Student: How does a minibinder hold on to a site made mostly of exposed strands, where backbone groups need hydrogen-bond partners and arginines lie among aromatic rings? The target is the anti-CBASS protein Acb1.

Target sequence: MGNFTAALEVANTDWHITLCFCKAEKLGRFRTGHEATASCKVIDVKHWKDHDITVLIFDNPPGGLIDRRHNYYKKLGYGYDHEFIPHATVAKGNQVDKFKHYIGKSLMVGGEYARTF

Starting binder: GLEIDFDPEALKHQSRDPDGNTVRARMFVRADGQDYLVIVTVRFENGEAVEVEVRVYPVAELFH

Predicted complex (target, then binder):
Amino acid sequence: MGNFTAALEVANTDWHITLCFCKAEKLGRFRTGHEATASCKVIDVKHWKDHDITVLIFDNPPGGLIDRRHNYYKKLGYGYDHEFIPHATVAKGNQVDKFKHYIGKSLMVGGEYARTF
Amino acid sequence: GLEIDFDPEALKHQSRDPDGNTVRARMFVRADGQDYLVIVTVRFENGEAVEVEVRVYPVAELFH
């Protein structure tokens, strides 16, 4: 019994947007892909107290890239065990003031990866 | 777009990285009229794949 996760990479950064994270049995076959590169809008910057991280929150219009790739993994049986809020972790601790200038900006989202571990 | 359906056991006989446990393969793949760089990393322990990672990059995004 292990974990499966998949993510989109924010271009020119070390940041990623997790699309799914779940417990997975060994499946024998590993599935992932790439559908498109898209510009994704940051709609908020928050400090999440539970893990003490600062995150960028992304808009998730139905049929947009994030929505499509999240649903791709969901259809394969790879879910997310809480509400899906697309985000990228950018810092440890509360650094909202440093990153709030991203609100309203769009970032290119290009690469995709999936992992078992 | 590119769809990948991959069996990690296909890499068990490939050359390992210097750590002795990890296989990494880099492939250029053409699909849907576009070239992709696909990077596969598999870590083996006791002959078994225990970590698998696949990263997919459209090559056009690397060269614009």
């Amino acid at each position: 019994m292990g974990n499966f996760t998949a993510a989109l990479e924010v271009a020119n950064t070390d940041w990623h947007i997790t699309l799914c994270f779940c417990k997975a049995e060994k499946l024998g076959r590993f599935r992932t892909g790439h559908e498109a590169t898209a510009s994704c809008k940051v709609i908020d910057v928050k400090h999440w107290k539970d893990h003490d991280i600062t995150v960028l929150i992304f808009d998730n219009p139905p049929g947009g890239l994030i929505d499509r790739r999240h649903n791709y993994y969901k259809k394969l049986g790879y879910g997310y065990d809480h509400e899906f809020i697309p985000h990228a972790t950018v810092a440890k601790g509360n650094q909202v003031d440093k990153f709030k200038h991203y609100i309203g900006k769009s970032l290119m989202v290009g690469g995709e990866y999936a992992r078992t571990f | 777009g590119l769809e990948i359906d991959f069996d990690p056991e296909a890499l068990k006989h490939q050359s390992r990285d210097p750590d002795g446990n990890t296989v990494r393969a880099r492939m250029f793949v053409r699909a849907d009229g576009q070239d992709y760089l696909v990077i596969v990393t598999v870590r083996f322990e006791n002959g078994e794949a225990v970590e698998v990672e696949v990263r997919v990059y459209p090559v056009a995004e690397l060269f614009h």

Tutor: This binder pairs backbone with backbone. Its strand 1 runs along the target's F30 to H34, and its strand 4 along the target's E112 to T116, with side chains adding packing and salt bridges. All structures and binding outcomes here are computed predictions, not assay measurements. Each mutant is compared with the template, the best design so far.

Student: What does F6Y/E53W do, in strands 1 and 4?

Tutor: It is predicted to weaken binding greatly. Y6 still rests on the target's F30 but loses its backbone hydrogen bond there. W53 lies against the target's Y113 and R115 without the old salt bridge to R115, which the binder's E51 takes up. Added bulk may disturb strand pairing, though neither mutation can be singled out.

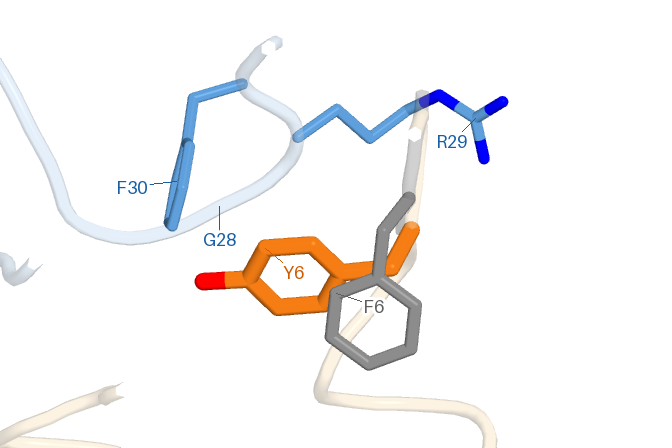
F6Y near the target's G28, R29 and F30, with the old side chain gray, the new one orange and target residues blue. Here and below, any dashes link polar atoms that lie close in one sampled model; the text counts only contacts that most of the models share.

Student: And Q14L, in a binder loop?

Tutor: Predicted affinity is higher, and this becomes the template. Neither glutamine nor leucine makes steady contact with the target, so the interface does not explain the gain. An effect on the binder's own fold is possible.

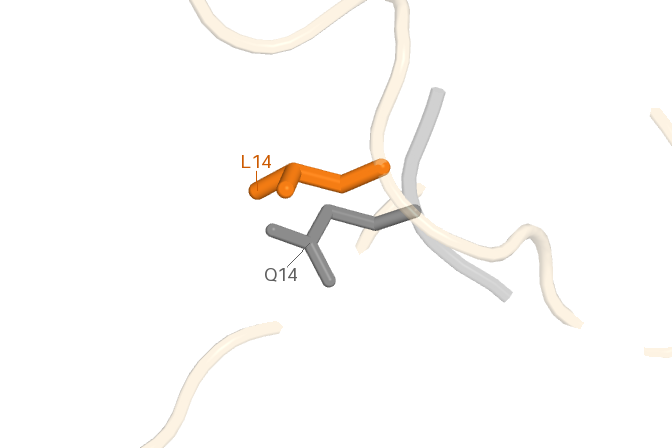
Q14L, with no target residue close enough to be drawn.

Student: What about I4T/E53D, in strands 1 and 4?

Tutor: Predicted affinity is far lower. In the template, I4 pairs with and packs against the target's T32, and E53 lies against its R115. The mutant cannot be placed confidently. Threonine offers less hydrophobic surface and aspartate less reach, and either could matter.

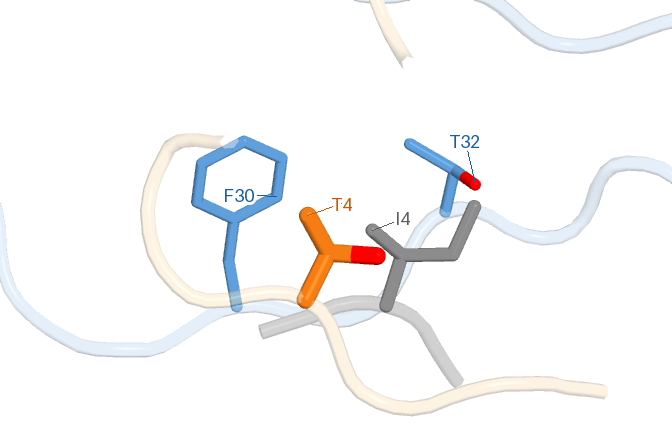
I4T beside the target's F30 and T32.

Student: How does V54I fare in strand 4?

Tutor: It is predicted to weaken binding. Like valine, isoleucine packs against the target's F30 and T32 and pairs with its A114 backbone. Unchanged contacts leave the cause open, but the space may be too snug for an extra carbon.

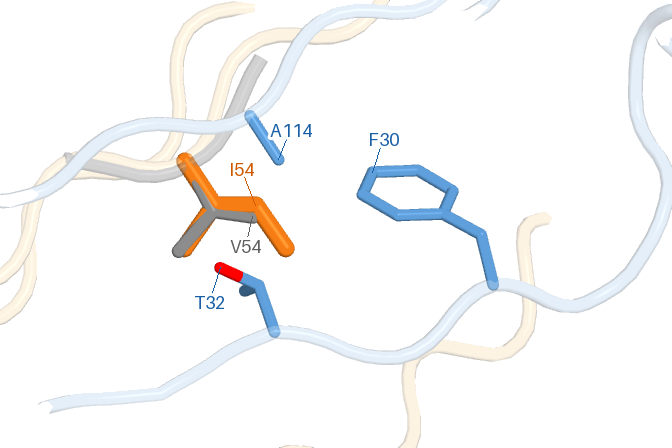
V54I among the target's F30, T32 and A114.

Student: What about E51I, on the same strand?

Tutor: Predicted affinity drops sharply. E51 lies against the target's F117, whereas I51 packs on the target's F30 and makes a backbone hydrogen bond to T116. The binder's V52 loses its own contact with F30. This suggests the strand slips, with isoleucine taking its neighbour's hydrophobic seat.

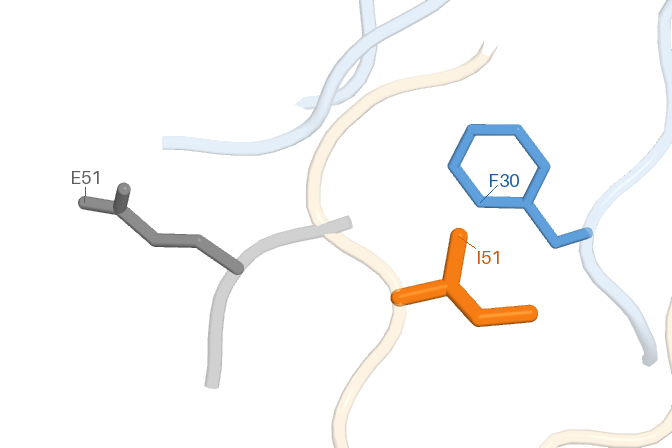
E51I near the target's F30, with the old binder laid onto the new pose.

Student: And V56E, further along?

Tutor: That is predicted to weaken binding greatly. V56 packs against the target's G33 and H34 and pairs with its E112 backbone, while the mutant has no reliable pose. A carboxylate would probably be costly to shield from water here, especially near another glutamate.

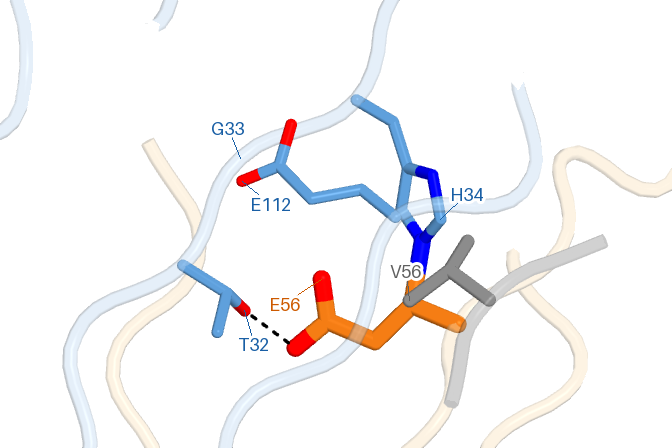
V56E near the target's T32, G33, H34 and E112.

Student: What if E51I is combined with E61A, in helix 2?

Tutor: Predicted affinity is much lower. I51 again takes the place of the binder's V52 against the target's F30. Position 61 trades a glancing contact with the target's G110 and G111 for one with T37. Since E51I does similar damage alone, it is the likely cause.

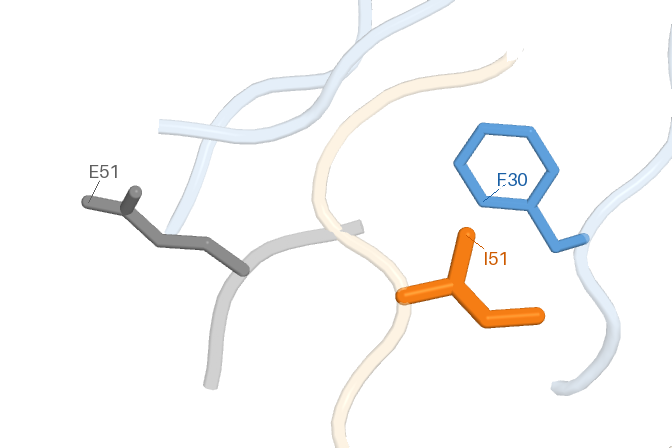
E51I by the target's F30, with the old binder laid onto the new pose.

Student: What does D5E/P8A do, in strand 1 and helix 1?

Tutor: The pair is predicted to strengthen binding, and it joins Q14L in the template. E5 keeps aspartate's salt bridges with the target's R29 and R31. P8 only grazes the target's G28, but A8 packs against it and forms a backbone hydrogen bond, and the binder's F6 now reaches G28 too. Alanine has the backbone NH that proline lacks, which plausibly extends the pairing, though the mutations' contributions cannot be separated.

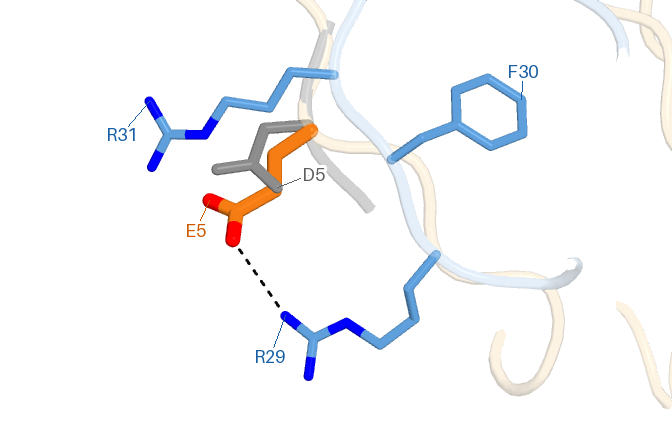
D5E beside the target's R29, F30 and R31.

Student: How about E53Q/E61L, in strand 4 and helix 2?

Tutor: Predicted affinity is about the same, so the template stays. Q53 gives up the salt bridge with the target's R115 and only brushes it and A114. L61 keeps contact with the target's T37 and adds G110. Either that salt bridge is dispensable or the new packing offsets its loss.

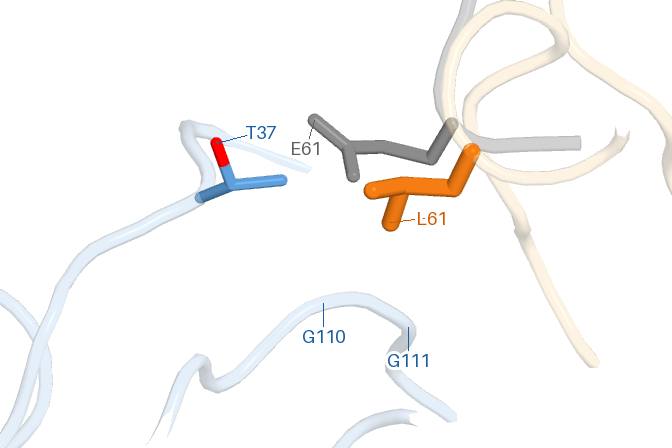
E61L near the target's T37, G110 and G111.

Student: And D7Q, in strand 1?

Tutor: A large fall in affinity is predicted. Glutamine still touches the target's R29 but cannot keep the salt bridge. The binder's I4 also loses its packing on the target's T32, and F6 its packing on G28. The aspartate may anchor the whole strand, and a new hydrogen bond from the binder's E61 to the target's T37 does not compensate.

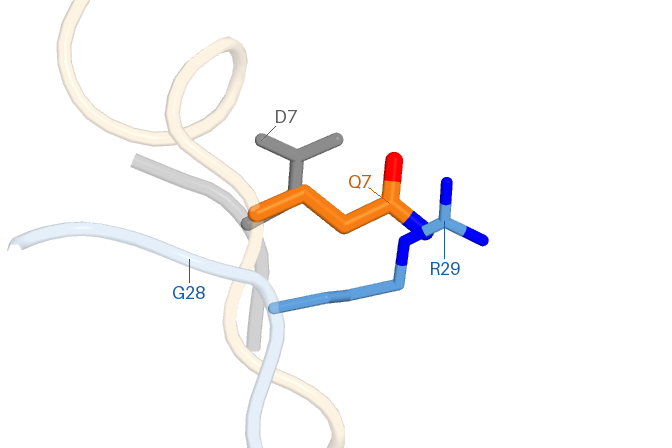
D7Q beside the target's G28 and R29.

Student: What happens with F6E/V52Y, in strands 1 and 4?

Tutor: Binding is predicted to be far weaker, and the mutant's placement is uncertain. In the template, F6 and V52 both pack against the target's F30. One becomes charged and the other much larger, so either could spoil that hydrophobic cluster.

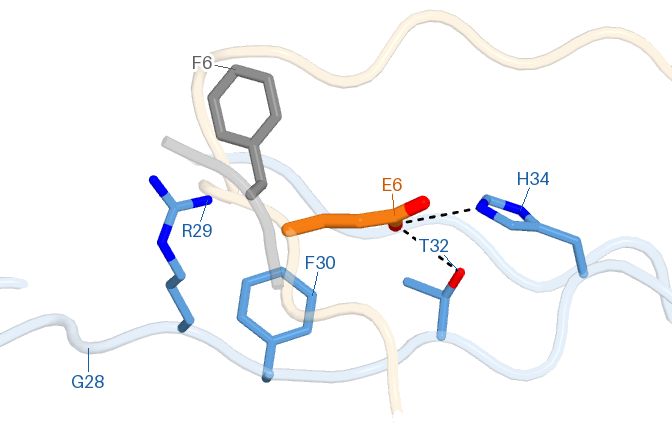
F6E near the target's G28, R29, F30, T32 and H34.

Student: And the neighbouring pair F6Y/D7Y?

Tutor: Predicted affinity is much lower. Y6 keeps its packing and backbone bond with the target's F30 but leaves G28, and Y7 touches R29 without a salt bridge. The binder's I4 and A8 lose packing too. The resemblance to D7Q suggests position 7 is at least partly responsible.

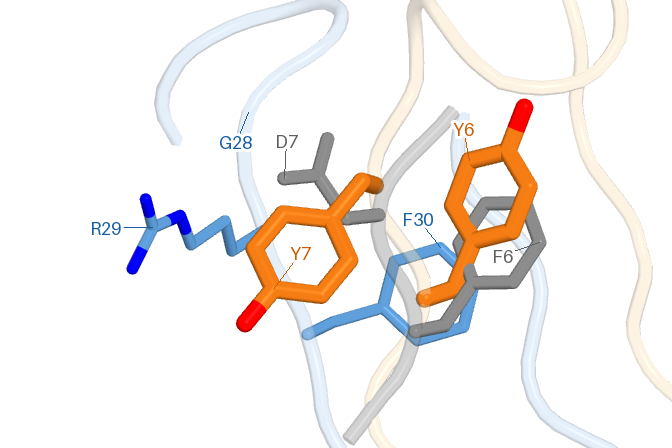
F6Y/D7Y beside the target's G28, R29 and F30.

Student: What about F6M/E53R?

Tutor: It is predicted to weaken binding severely. M6 keeps the backbone bond to the target's F30 but not the packing. R53 abandons the target's R115 for Y113 and a salt bridge with E9. The pose shifts, separating the binder's E3 from the target's Y72. Charge reversal could drive this, as could loss of the ring.

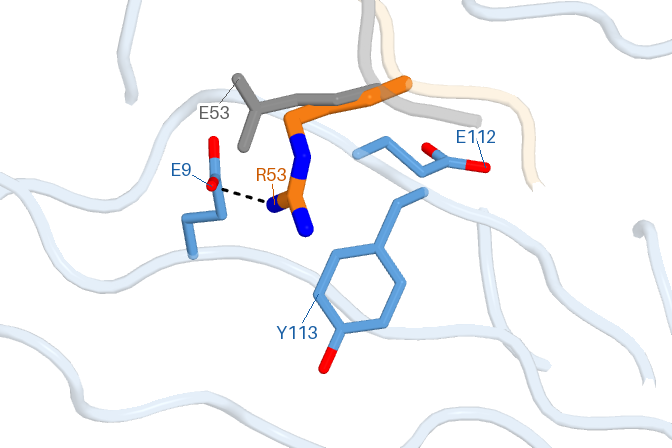
E53R near the target's E9, E112 and Y113, with the old binder laid onto the new pose.

Student: How does V50Y/Y57T fare, toward opposite ends of strand 4?

Tutor: Predicted affinity falls steeply, and no dependable pose emerges. In the template, V50 skims the target's L27, T116 and F117, while Y57 hydrogen-bonds to E9 and packs against E9 and G111. Threonine is probably too short to replace Y57, but tyrosine at 50 could also crowd the site.

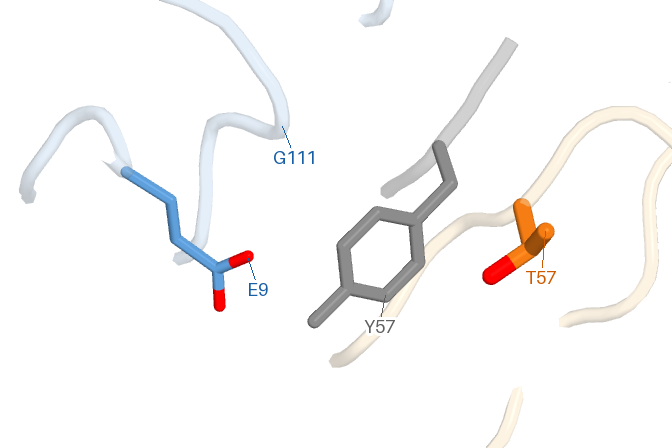
Y57T near the target's E9 and G111.

Student: And E61Q, in helix 2?

Tutor: Predicted affinity is essentially unchanged, and the template is kept. The side chain moves from the target's T37 to G110. It has no salt bridge to lose, which may be why its charge matters little.

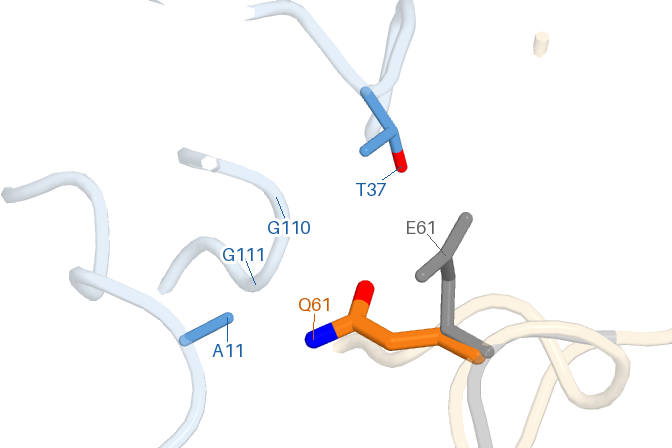
E61Q near the target's A11, T37, G110 and G111.

Student: What does D7Y do alone?

Tutor: It is predicted to weaken binding greatly. As with D7Q, contact with the target's R29 survives without the salt bridge, and the binder's I4 and F6 lose packing on T32 and G28. Such different neutral replacements behaving alike points to the missing charge.

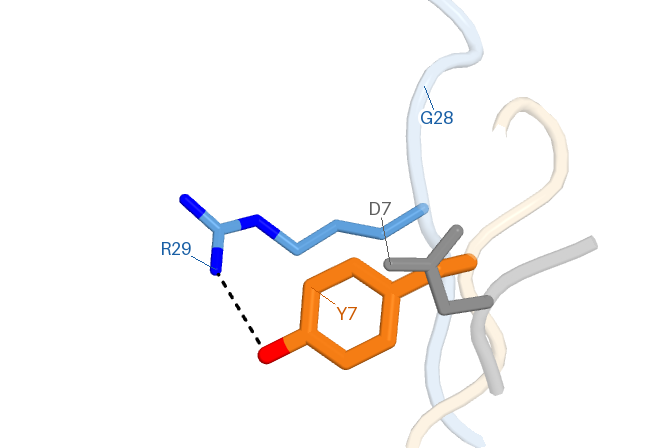
D7Y beside the target's G28 and R29.

Student: What about F6L/E53K?

Tutor: Predicted affinity is far lower. L6 holds on to the target's F30 but loses G28. K53, like R53, turns from the target's R115 toward E9 and Y113, and the binder's E3 again loses the target's Y72. A positive charge at 53 seems to pull the interface out of place, although position 6 also changes in both mutants.

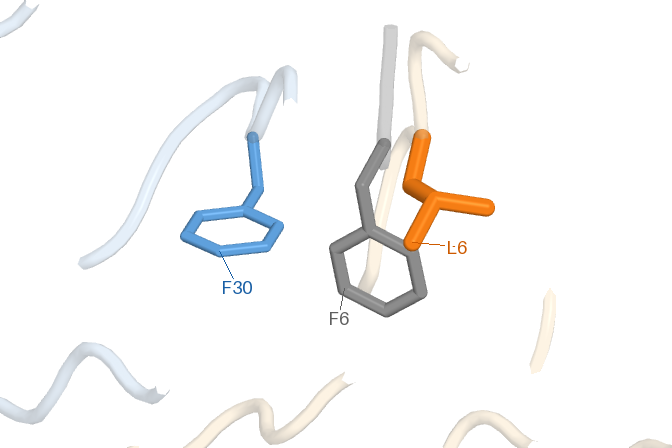
F6L by the target's F30, with the old binder laid onto the new pose.

Student: And V50T, in strand 4?

Tutor: No real change in affinity is predicted, so the template stands. Threonine resembles valine in shape and makes the same light contacts with the target's L27, T116 and F117. This fringe position seems to tolerate a hydroxyl.

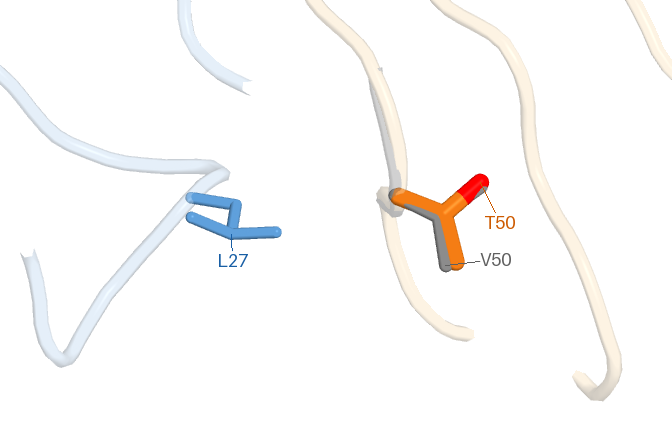
V50T near the target's L27.

Student: Which design is best overall?

Tutor: The one carrying D5E/P8A/Q14L. Its predicted affinity is far higher than that of the starting binder, and its interface is modelled with confidence.

Its sequence: GLEIEFDAEALKHLSRDPDGNTVRARMFVRADGQDYLVIVTVRFENGEAVEVEVRVYPVAELFH

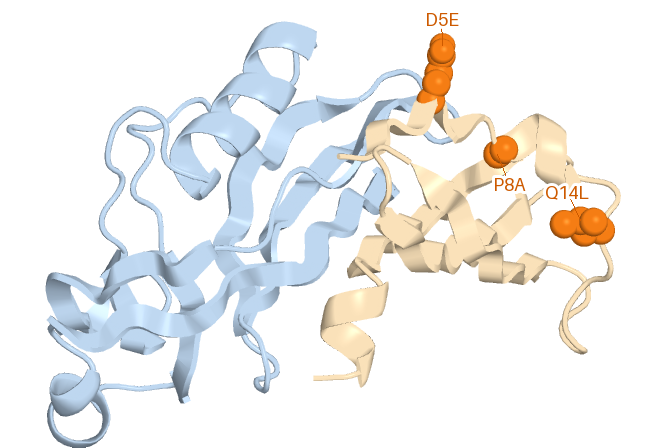
The final complex, with the target pale blue, the binder pale orange and the side chains that differ from the start as orange spheres.

Student: So what does this target want from a binder?

Tutor: The predictions favor two paired strands with closely fitting hydrophobic side chains. The binder's F6, V52 and V54 gather around the target's F30, I4 meets T32, and V56 covers G33 and H34. The evidence is most direct for the valines at 54 and 56, since the others change only in pairs.

Around that core, they favor acidic binder residues facing the target's arginines, above all D7 at R29, along with E5 at R29 and R31 and E51 near R115. The best design also has A8 bonding to the target's G28 backbone, R55 and Y57 engaging its E9, and L14 away from the interface. Binder position 61 looks tolerant, 50 accepts threonine, and 53 may accept glutamine.

The changes to avoid are a neutral residue at 7, isoleucine at 51 or 54 and glutamate at 56. Less certainly, the predictions also argue against replacing F6 or putting a bulky or positive side chain at 53.